Editing a minibinder against a Bacillales Aha1-like protein

The binder covers a surface of Activator of Hsp90 ATPase homolog 1-like protein, from Bacillales, where helices meet strands and loops and aromatic side chains lie among charged ones.

Target sequence: MNHELEDIIKTVNLNAPIEEVWEVVTTSEGIASWWMDNTLEPELDNHFVLHAGPYGDSECKVNKYEPHHLFQFSWDTDWTLTFELAKIDHSNTQFTLIHSGWPIEKERIREVMNSGWDSIINENLPKAVNEYK

Starting binder, 69 residues: RKIYSKEEIEEMLDMIEEAIEVFAKDKDSERKEKLVKKIYKFVKDNPDSADVRDVFKFVYPFLYRILNN

Co-folded model of the target and the binder:
């Protein structure tokens, strides 16, 4: 595949311990709280779907699973989504989202999704982390 | 090649319009308002594009949550 467009990369600092952030971003219920309903079982090689309601399912497969550090899955045909965590201190965690696999013909949709990830990562995710019990 | 019926596109546009109205009333939703306006324009300008499916699947949970809270 020809992936000529740059990755989307979004980084945010979250006011929570790394263990809590990990739960929010790698479990089915966690991901659903800030992004999308899904059938994830968080383990290497798990095949799961992202449910976009009446607009269909996206097929996914977990490619990397390194607790408190790295979670990566394939998403549909070309996309890969990667979540990286880094401990800042006891109560603060850096989260980085990387959305890769952008063929040149998807430039317009990449622009839209770049804006969407910006909103999700800077608004929805921190809210979900703050509401995590 | 046509992915969604005319009726499905109209439903998508209606949903996005409702979300725009919600975000316009909330001072802390400026980023979300800009996003959904971008999506509205994309869907309206490209109703037969397969890319509409990818865009709408991406934003649907976001719109659903806003409209059902």
């Amino acid at each position: 595949m020809n992936h000529e467009l740059e990755d989307i990369i979004k980084t945010v600092n979250l006011n929570a311990p790394i263990e809590e952030v990990w739960e929010v971003v790698t479990t089915s219920e966690g991901i659903a709280s800030w992004w999308m309903d899904n059938t994830l079982e968080p383990e290497l090689d798990n095949h799961f779907v992202l449910h976009a309601g009446p607009y269909g399912d996206s097929e996914c497969k977990v490619n990397k699973y390194e607790p408190h550090h790295l979670f990566q899955f394939s998403w549909d045909t070309d996309w890969t989504l990667t979540f990286e965590l880094a401990k800042i201190d006891h109560s603060n965690t850096q989260f980085t989202l990387i959305h890769s696999g952008w063929p040149i013909e998807k430039e317009r949709i990449r622009e839209v999704m770049n804006s969407g990830w910006d909103s999700i990562i800077n608004e929805n995710l921190p809210k979900a982390v703050n509401e995590y019990k | 090649r046509k992915i969604y019926s005319k009726e499905e596109i109209e439903e998508m546009l209606d949903m996005i319009e409702e979300a725009i109205e919600v975000f316009a009333k909330d001072k802390d939703s400026e980023r979300k308002e800009k996003l959904v306006k971008k999506i509205y324009k994309f869907v309206k300008d490209n109703p037969d594009s397969a890319d509409v499916r990818d865009v709408f699947k991406f934003v649907y949970p976001f719109l659903y949550r806003i409209l059902n809270n």

All structures and outcomes here come from computation, not from measured affinities. Each mutant is made from and compared with the parent sequence, the best design so far. Its edits are dropped unless noted as carried forward.

1. In simulations of the complex, R31→Q + Y60→S is predicted to bind far less favorably than the parent sequence. Binder R31 in helix 2 forms salt bridges with target D118 and E123, while binder Y60 in helix 3 lies against target A52 through Y55. The mutant has no reliable placement, and losing either the charge or the ring could be responsible.

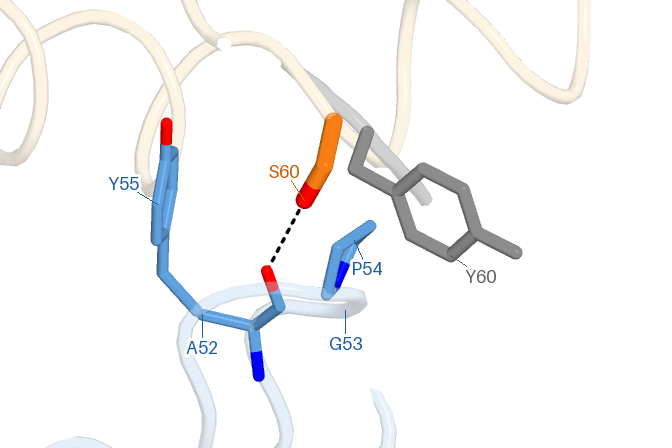
Y60→S beside target A52, G53, P54 and Y55, with the old side chain gray, the new one orange and target residues blue. The close-ups each come from a single predicted structure, whose polar contacts are dashed; some don't hold up in repeat predictions, and the text doesn't count them.

2. By the model's reckoning, K38→Q + V55→I is a stronger binder than the parent sequence. Binder Q38 gives up lysine's hydrogen bond to target S115. Binder I55, in helix 3, still meets target I109, and its extra carbon may fill that nonpolar spot better. Binder I39 also gains target V112, and with two edits the cause is not isolated. Both edits carry forward.

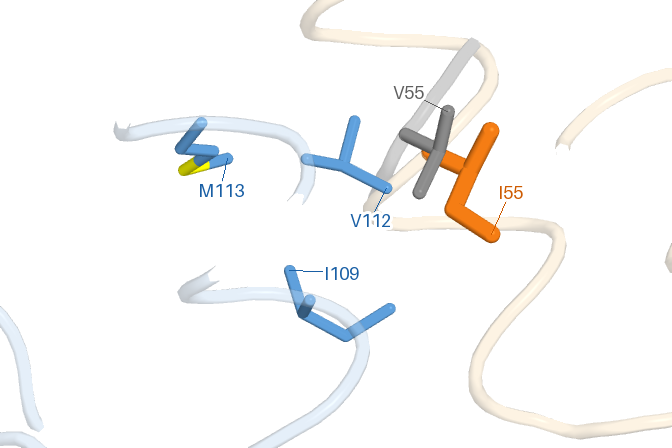
V55→I with target I109, V112 and M113.

3. The F56→A + F58→Y form is predicted to grip the target less tightly. Binder A56 still touches target Y55. Binder F58, in helix 3, rests on target M113, G116, W117 and I120; tyrosine keeps only M113 of these, meeting W75 and W79 and hydrogen bonding to D76 as the binder shifts. The hydroxyl may draw the ring from its nonpolar seat, though the alanine could also contribute.

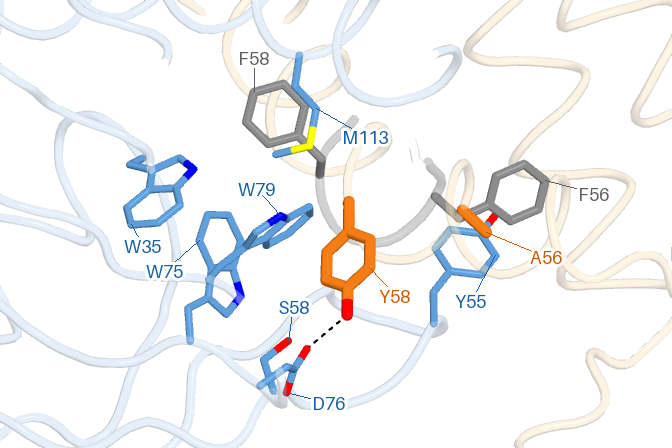
F58→Y and F56→A with target Y55, W75, D76, W79 and M113.

4. With F62→W, the modelled binder holds the target more firmly. Binder F62, in helix 3, only grazes target S119. Tryptophan lies against target S119 and I120 and hydrogen bonds to S119, so its larger ring and NH donor plausibly suit this partly polar patch. The edit carries forward.

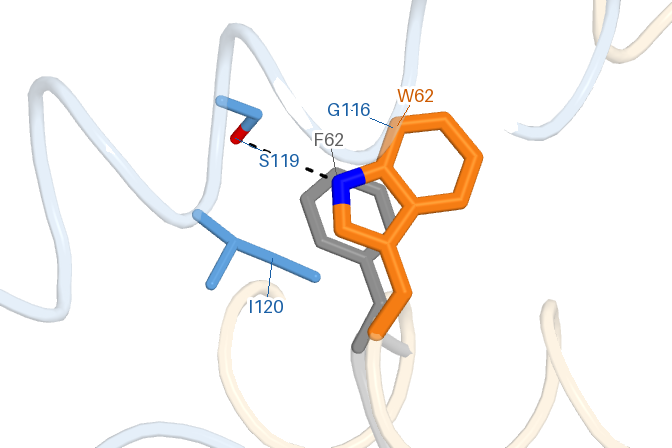
F62→W with target G116, S119 and I120.

5. If F56→M + F58→N is tested, it is expected to fall far behind the parent sequence. Binder M56 keeps contact with target Y55. Binder N58 hydrogen bonds to target W35 and touches W75 and M113, but loses G116, W117 and I120. A small amide seems a poor replacement for the nonpolar ring.

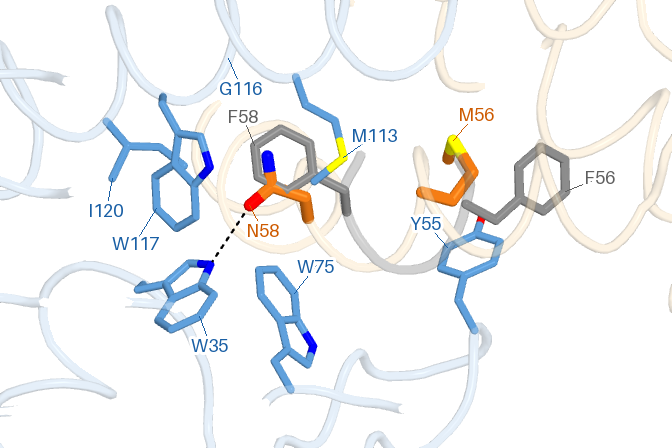
F58→N and F56→M with target W35, Y55, W75, M113 and W117.

6. Simulations predict that L35→M + K57→Y binds much less favorably than the parent sequence. Binder K57, in helix 3, makes a salt bridge to target D76 and hydrogen bonds to target S58 and the D57 backbone. Tyrosine keeps only the backbone bond of these, and the lost charge pairing may matter. Binder residue 35 also trades target V112 for S115.

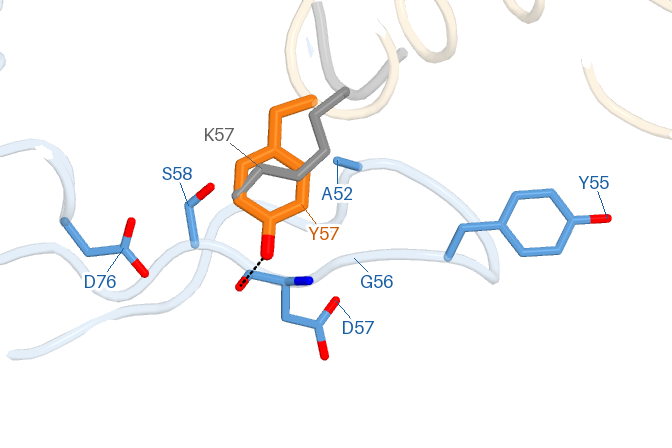
K57→Y with target A52, D57, S58 and D76.

7. The model rates K32→R + K57→Q a far weaker binder than the parent sequence, and cannot place it with confidence. Arginine retains the charge that pairs binder K32 with target E123, whereas glutamine removes the charge facing target D76. That makes binder position 57 the likelier, though unproven, cause.

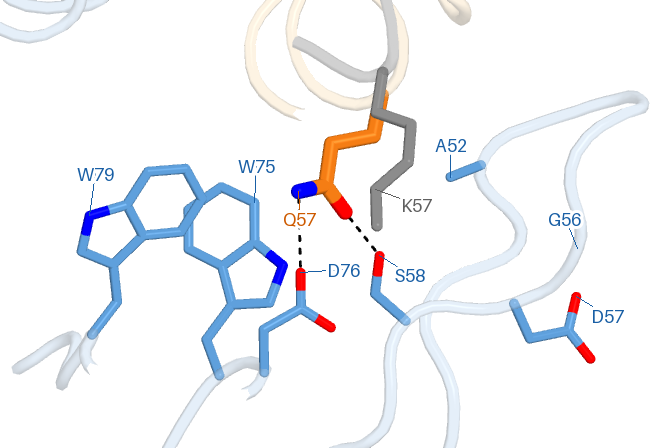
K57→Q with target D57, S58, W75 and D76.

8. The P61→Q form has a looser predicted grip. Binder P61, in helix 3, sits on target M36. Glutamine keeps that contact and adds hydrogen bonds to target D37 and the H51 backbone. These gains do not explain the decline; perhaps proline's rigid ring shapes the helix usefully.

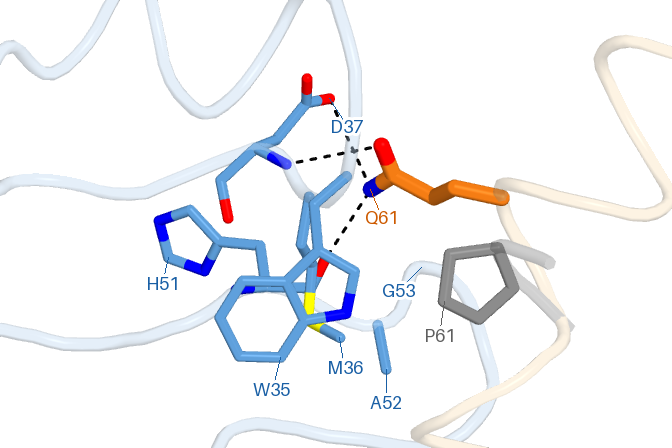
P61→Q with target M36, D37 and H51.

9. With Y4→I + K57→R, the binder is computed to hold less firmly. In the binder's N-terminal loop, I4 still touches target Y55 but lacks tyrosine's hydrogen bond to its backbone. Binder R57 keeps the salt bridge to target D76 but loses the bond to target S58. Either loss could count.

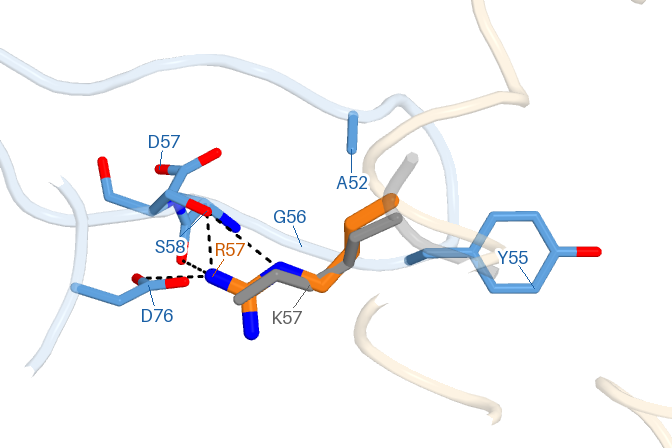
K57→R with target Y55, D57, S58 and D76.

10. Put to the test, F58→N is predicted to trail the parent sequence by a wide margin. No dependable pose emerges without the binder's ring against target M113, G116, W117 and I120. This edit is damaging even without the methionine that accompanies it in mutant 5.

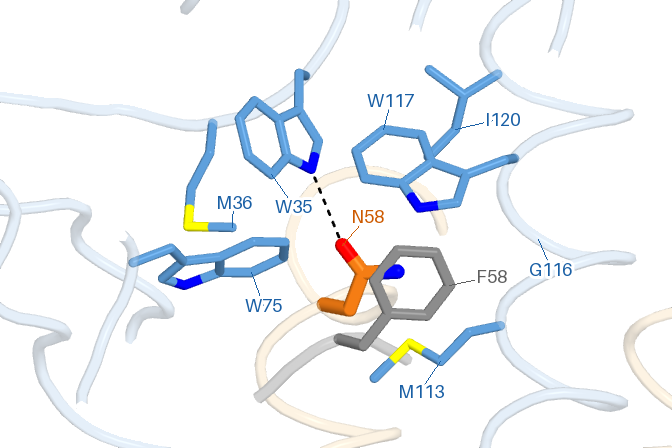
F58→N with target M113, G116, W117 and I120.

11. In the simulated complex, I39→L is predicted to bind less favorably than the parent sequence. Both side chains reach from binder helix 2 to target V112, so the contacts leave the difference unexplained.

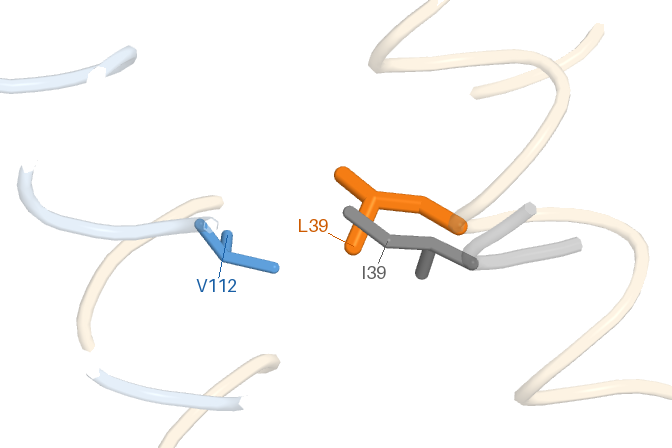
I39→L with target V112.

12. As the model sees it, E8→D + Q38→R is a much weaker binder than the parent sequence. Binder E8, in helix 1, has a backbone hydrogen bond with target Y55, while neither new residue makes a lasting target contact. The binder shifts, and its Y4 and M12 also lose their bonds to target Y55. Which edit drives the move is unclear.

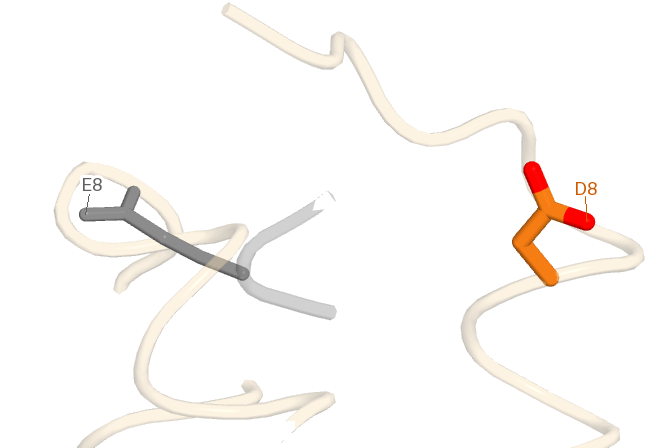
E8→D with the old binder laid onto the new pose and no target residue close enough to draw.

13. The I39→F form grips less tightly in the prediction. The binder's new ring touches target V112, just as isoleucine does. Since leucine also falls short, isoleucine's branching near the backbone may fit best here, although the contacts do not show it.

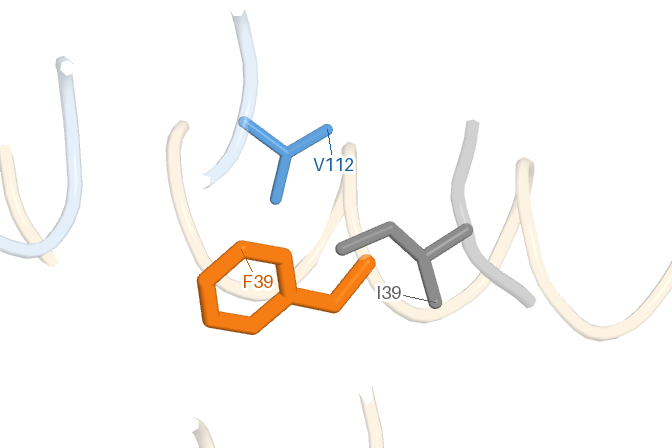
I39→F with target V112.

14. With F58→E + R65→Q, the modelled hold is far less firm, and the binder's position is uncertain. Glutamate would put a charge on the nonpolar patch around target M113. Glutamine replaces binder R65, in helix 3, which lies on target W34 and W35 and hydrogen bonds to the A32 and W35 backbone. Both changes are plausible liabilities.

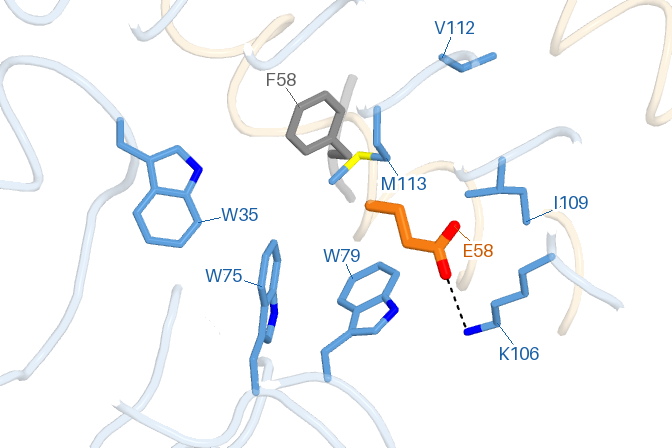
F58→E with target W35, W75, W79 and M113.

15. If Y4→R is tested, the prediction puts it far behind the parent sequence. Binder R4 keeps neither the packing nor the hydrogen bond with target Y55, and binder E8 loses its bond to that residue too. A flexible, charged side chain apparently fails to secure this edge of the interface.

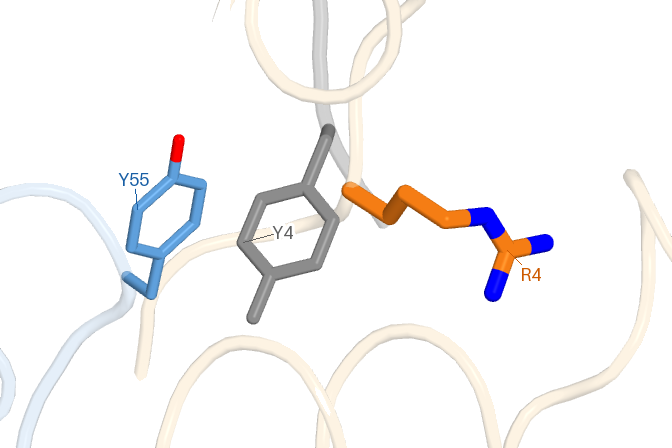
Y4→R with target Y55.

16. In simulations, Y4→L is computed to bind less favorably than the parent sequence. Binder L4 still rests on target Y55 but makes no hydrogen bond. The decline is milder than with arginine, suggesting that nonpolar contact does part of tyrosine's job and the hydroxyl adds to it.

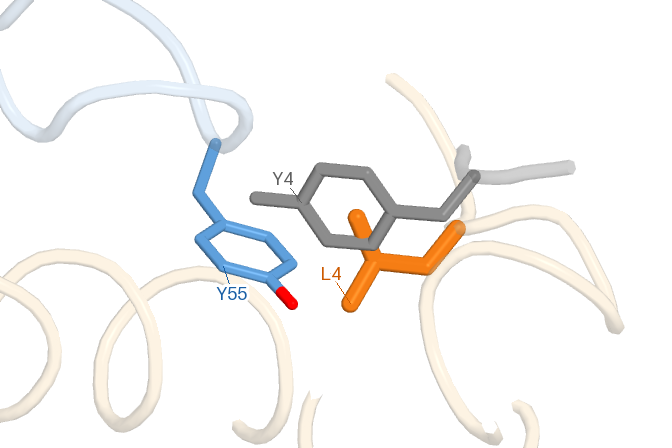
Y4→L with target Y55.

17. By the model's estimate, L35→T + D54→Q is a far weaker binder than the parent sequence. Binder T35 keeps target V112 and adds S115. Binder Q54, in helix 3, removes a like-charge approach to target D76, but swaps the salt bridge with target K106 for a hydrogen bond and loses target I109. Those losses may outweigh the relief, though threonine could also unsettle helix 2.

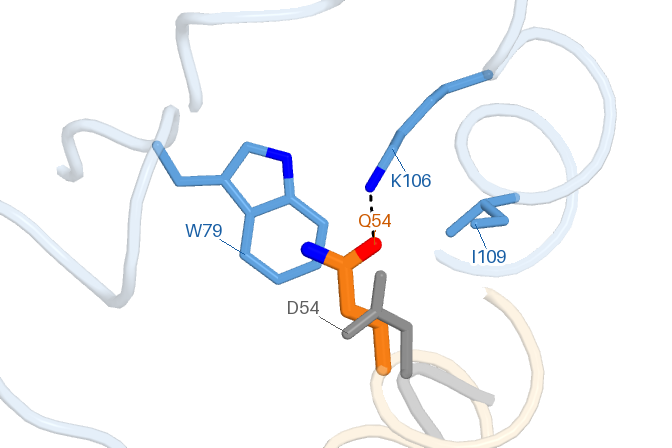
D54→Q with target W79, K106 and I109.

18. The F56→M + F58→S form is expected to grip much less tightly. Binder M56 stays on target Y55, but binder S58 reaches only target M113. Serine probably leaves the ring's space largely empty, consistent with the other small polar replacements at this position.

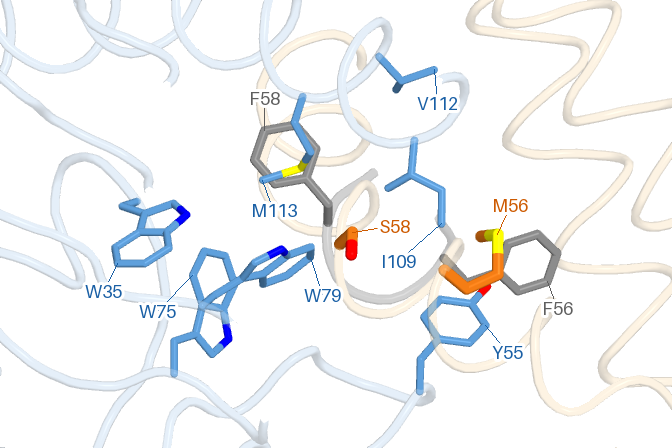
F58→S and F56→M with target W35, Y55, W75 and M113.

19. With R31→E + V59→F, the binder is predicted to hold more firmly. Neither arginine nor glutamate at binder position 31 has a persistent target contact at this stage. Binder V59, in helix 3, only brushes target V112, whereas phenylalanine covers target V112, M113 and G116. That added nonpolar contact is the likelier explanation, though it is not tested alone. Both edits carry forward.

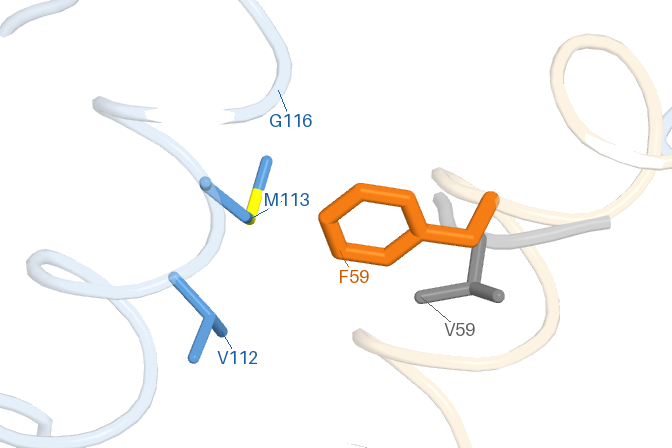
V59→F with target V112, M113 and G116.

Mutant 19 is the best design overall, carrying R31→E + K38→Q + V55→I + V59→F + F62→W. Its modelled interface is confident, and it is predicted to bind far better than the starting binder.

Final sequence: RKIYSKEEIEEMLDMIEEAIEVFAKDKDSEEKEKLVKQIYKFVKDNPDSADVRDIFKFFYPWLYRILNN

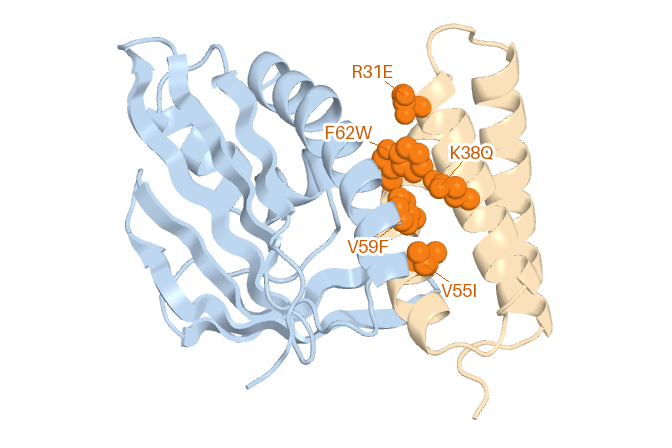
The final complex, with the target pale blue, the binder pale orange and side chains that differ from the start as orange spheres.

The predictions favor a binder whose helix 3 lays large nonpolar side chains along target I109 through I120. Binder F58 is central, and W62 adds packing and a hydrogen bond at target S119. Binder I55 and F59 extend this surface, though each arrives with a second edit. At target Y55, the predictions prefer binder Y4, which offers both a ring and a hydrogen-bond donor.

Around this core, the favored design pairs binder K57 with target D76 and binder D54 with target K106, and keeps binder Y60 on the target's A52 to Y55 stretch and binder R65 by target W34 and W35. Support for these comes only from paired edits. The predictions argue against small, polar or charged residues at binder position 58, arginine at 4, leucine or phenylalanine at 39, and glutamine in place of P61, despite its extra hydrogen bonds.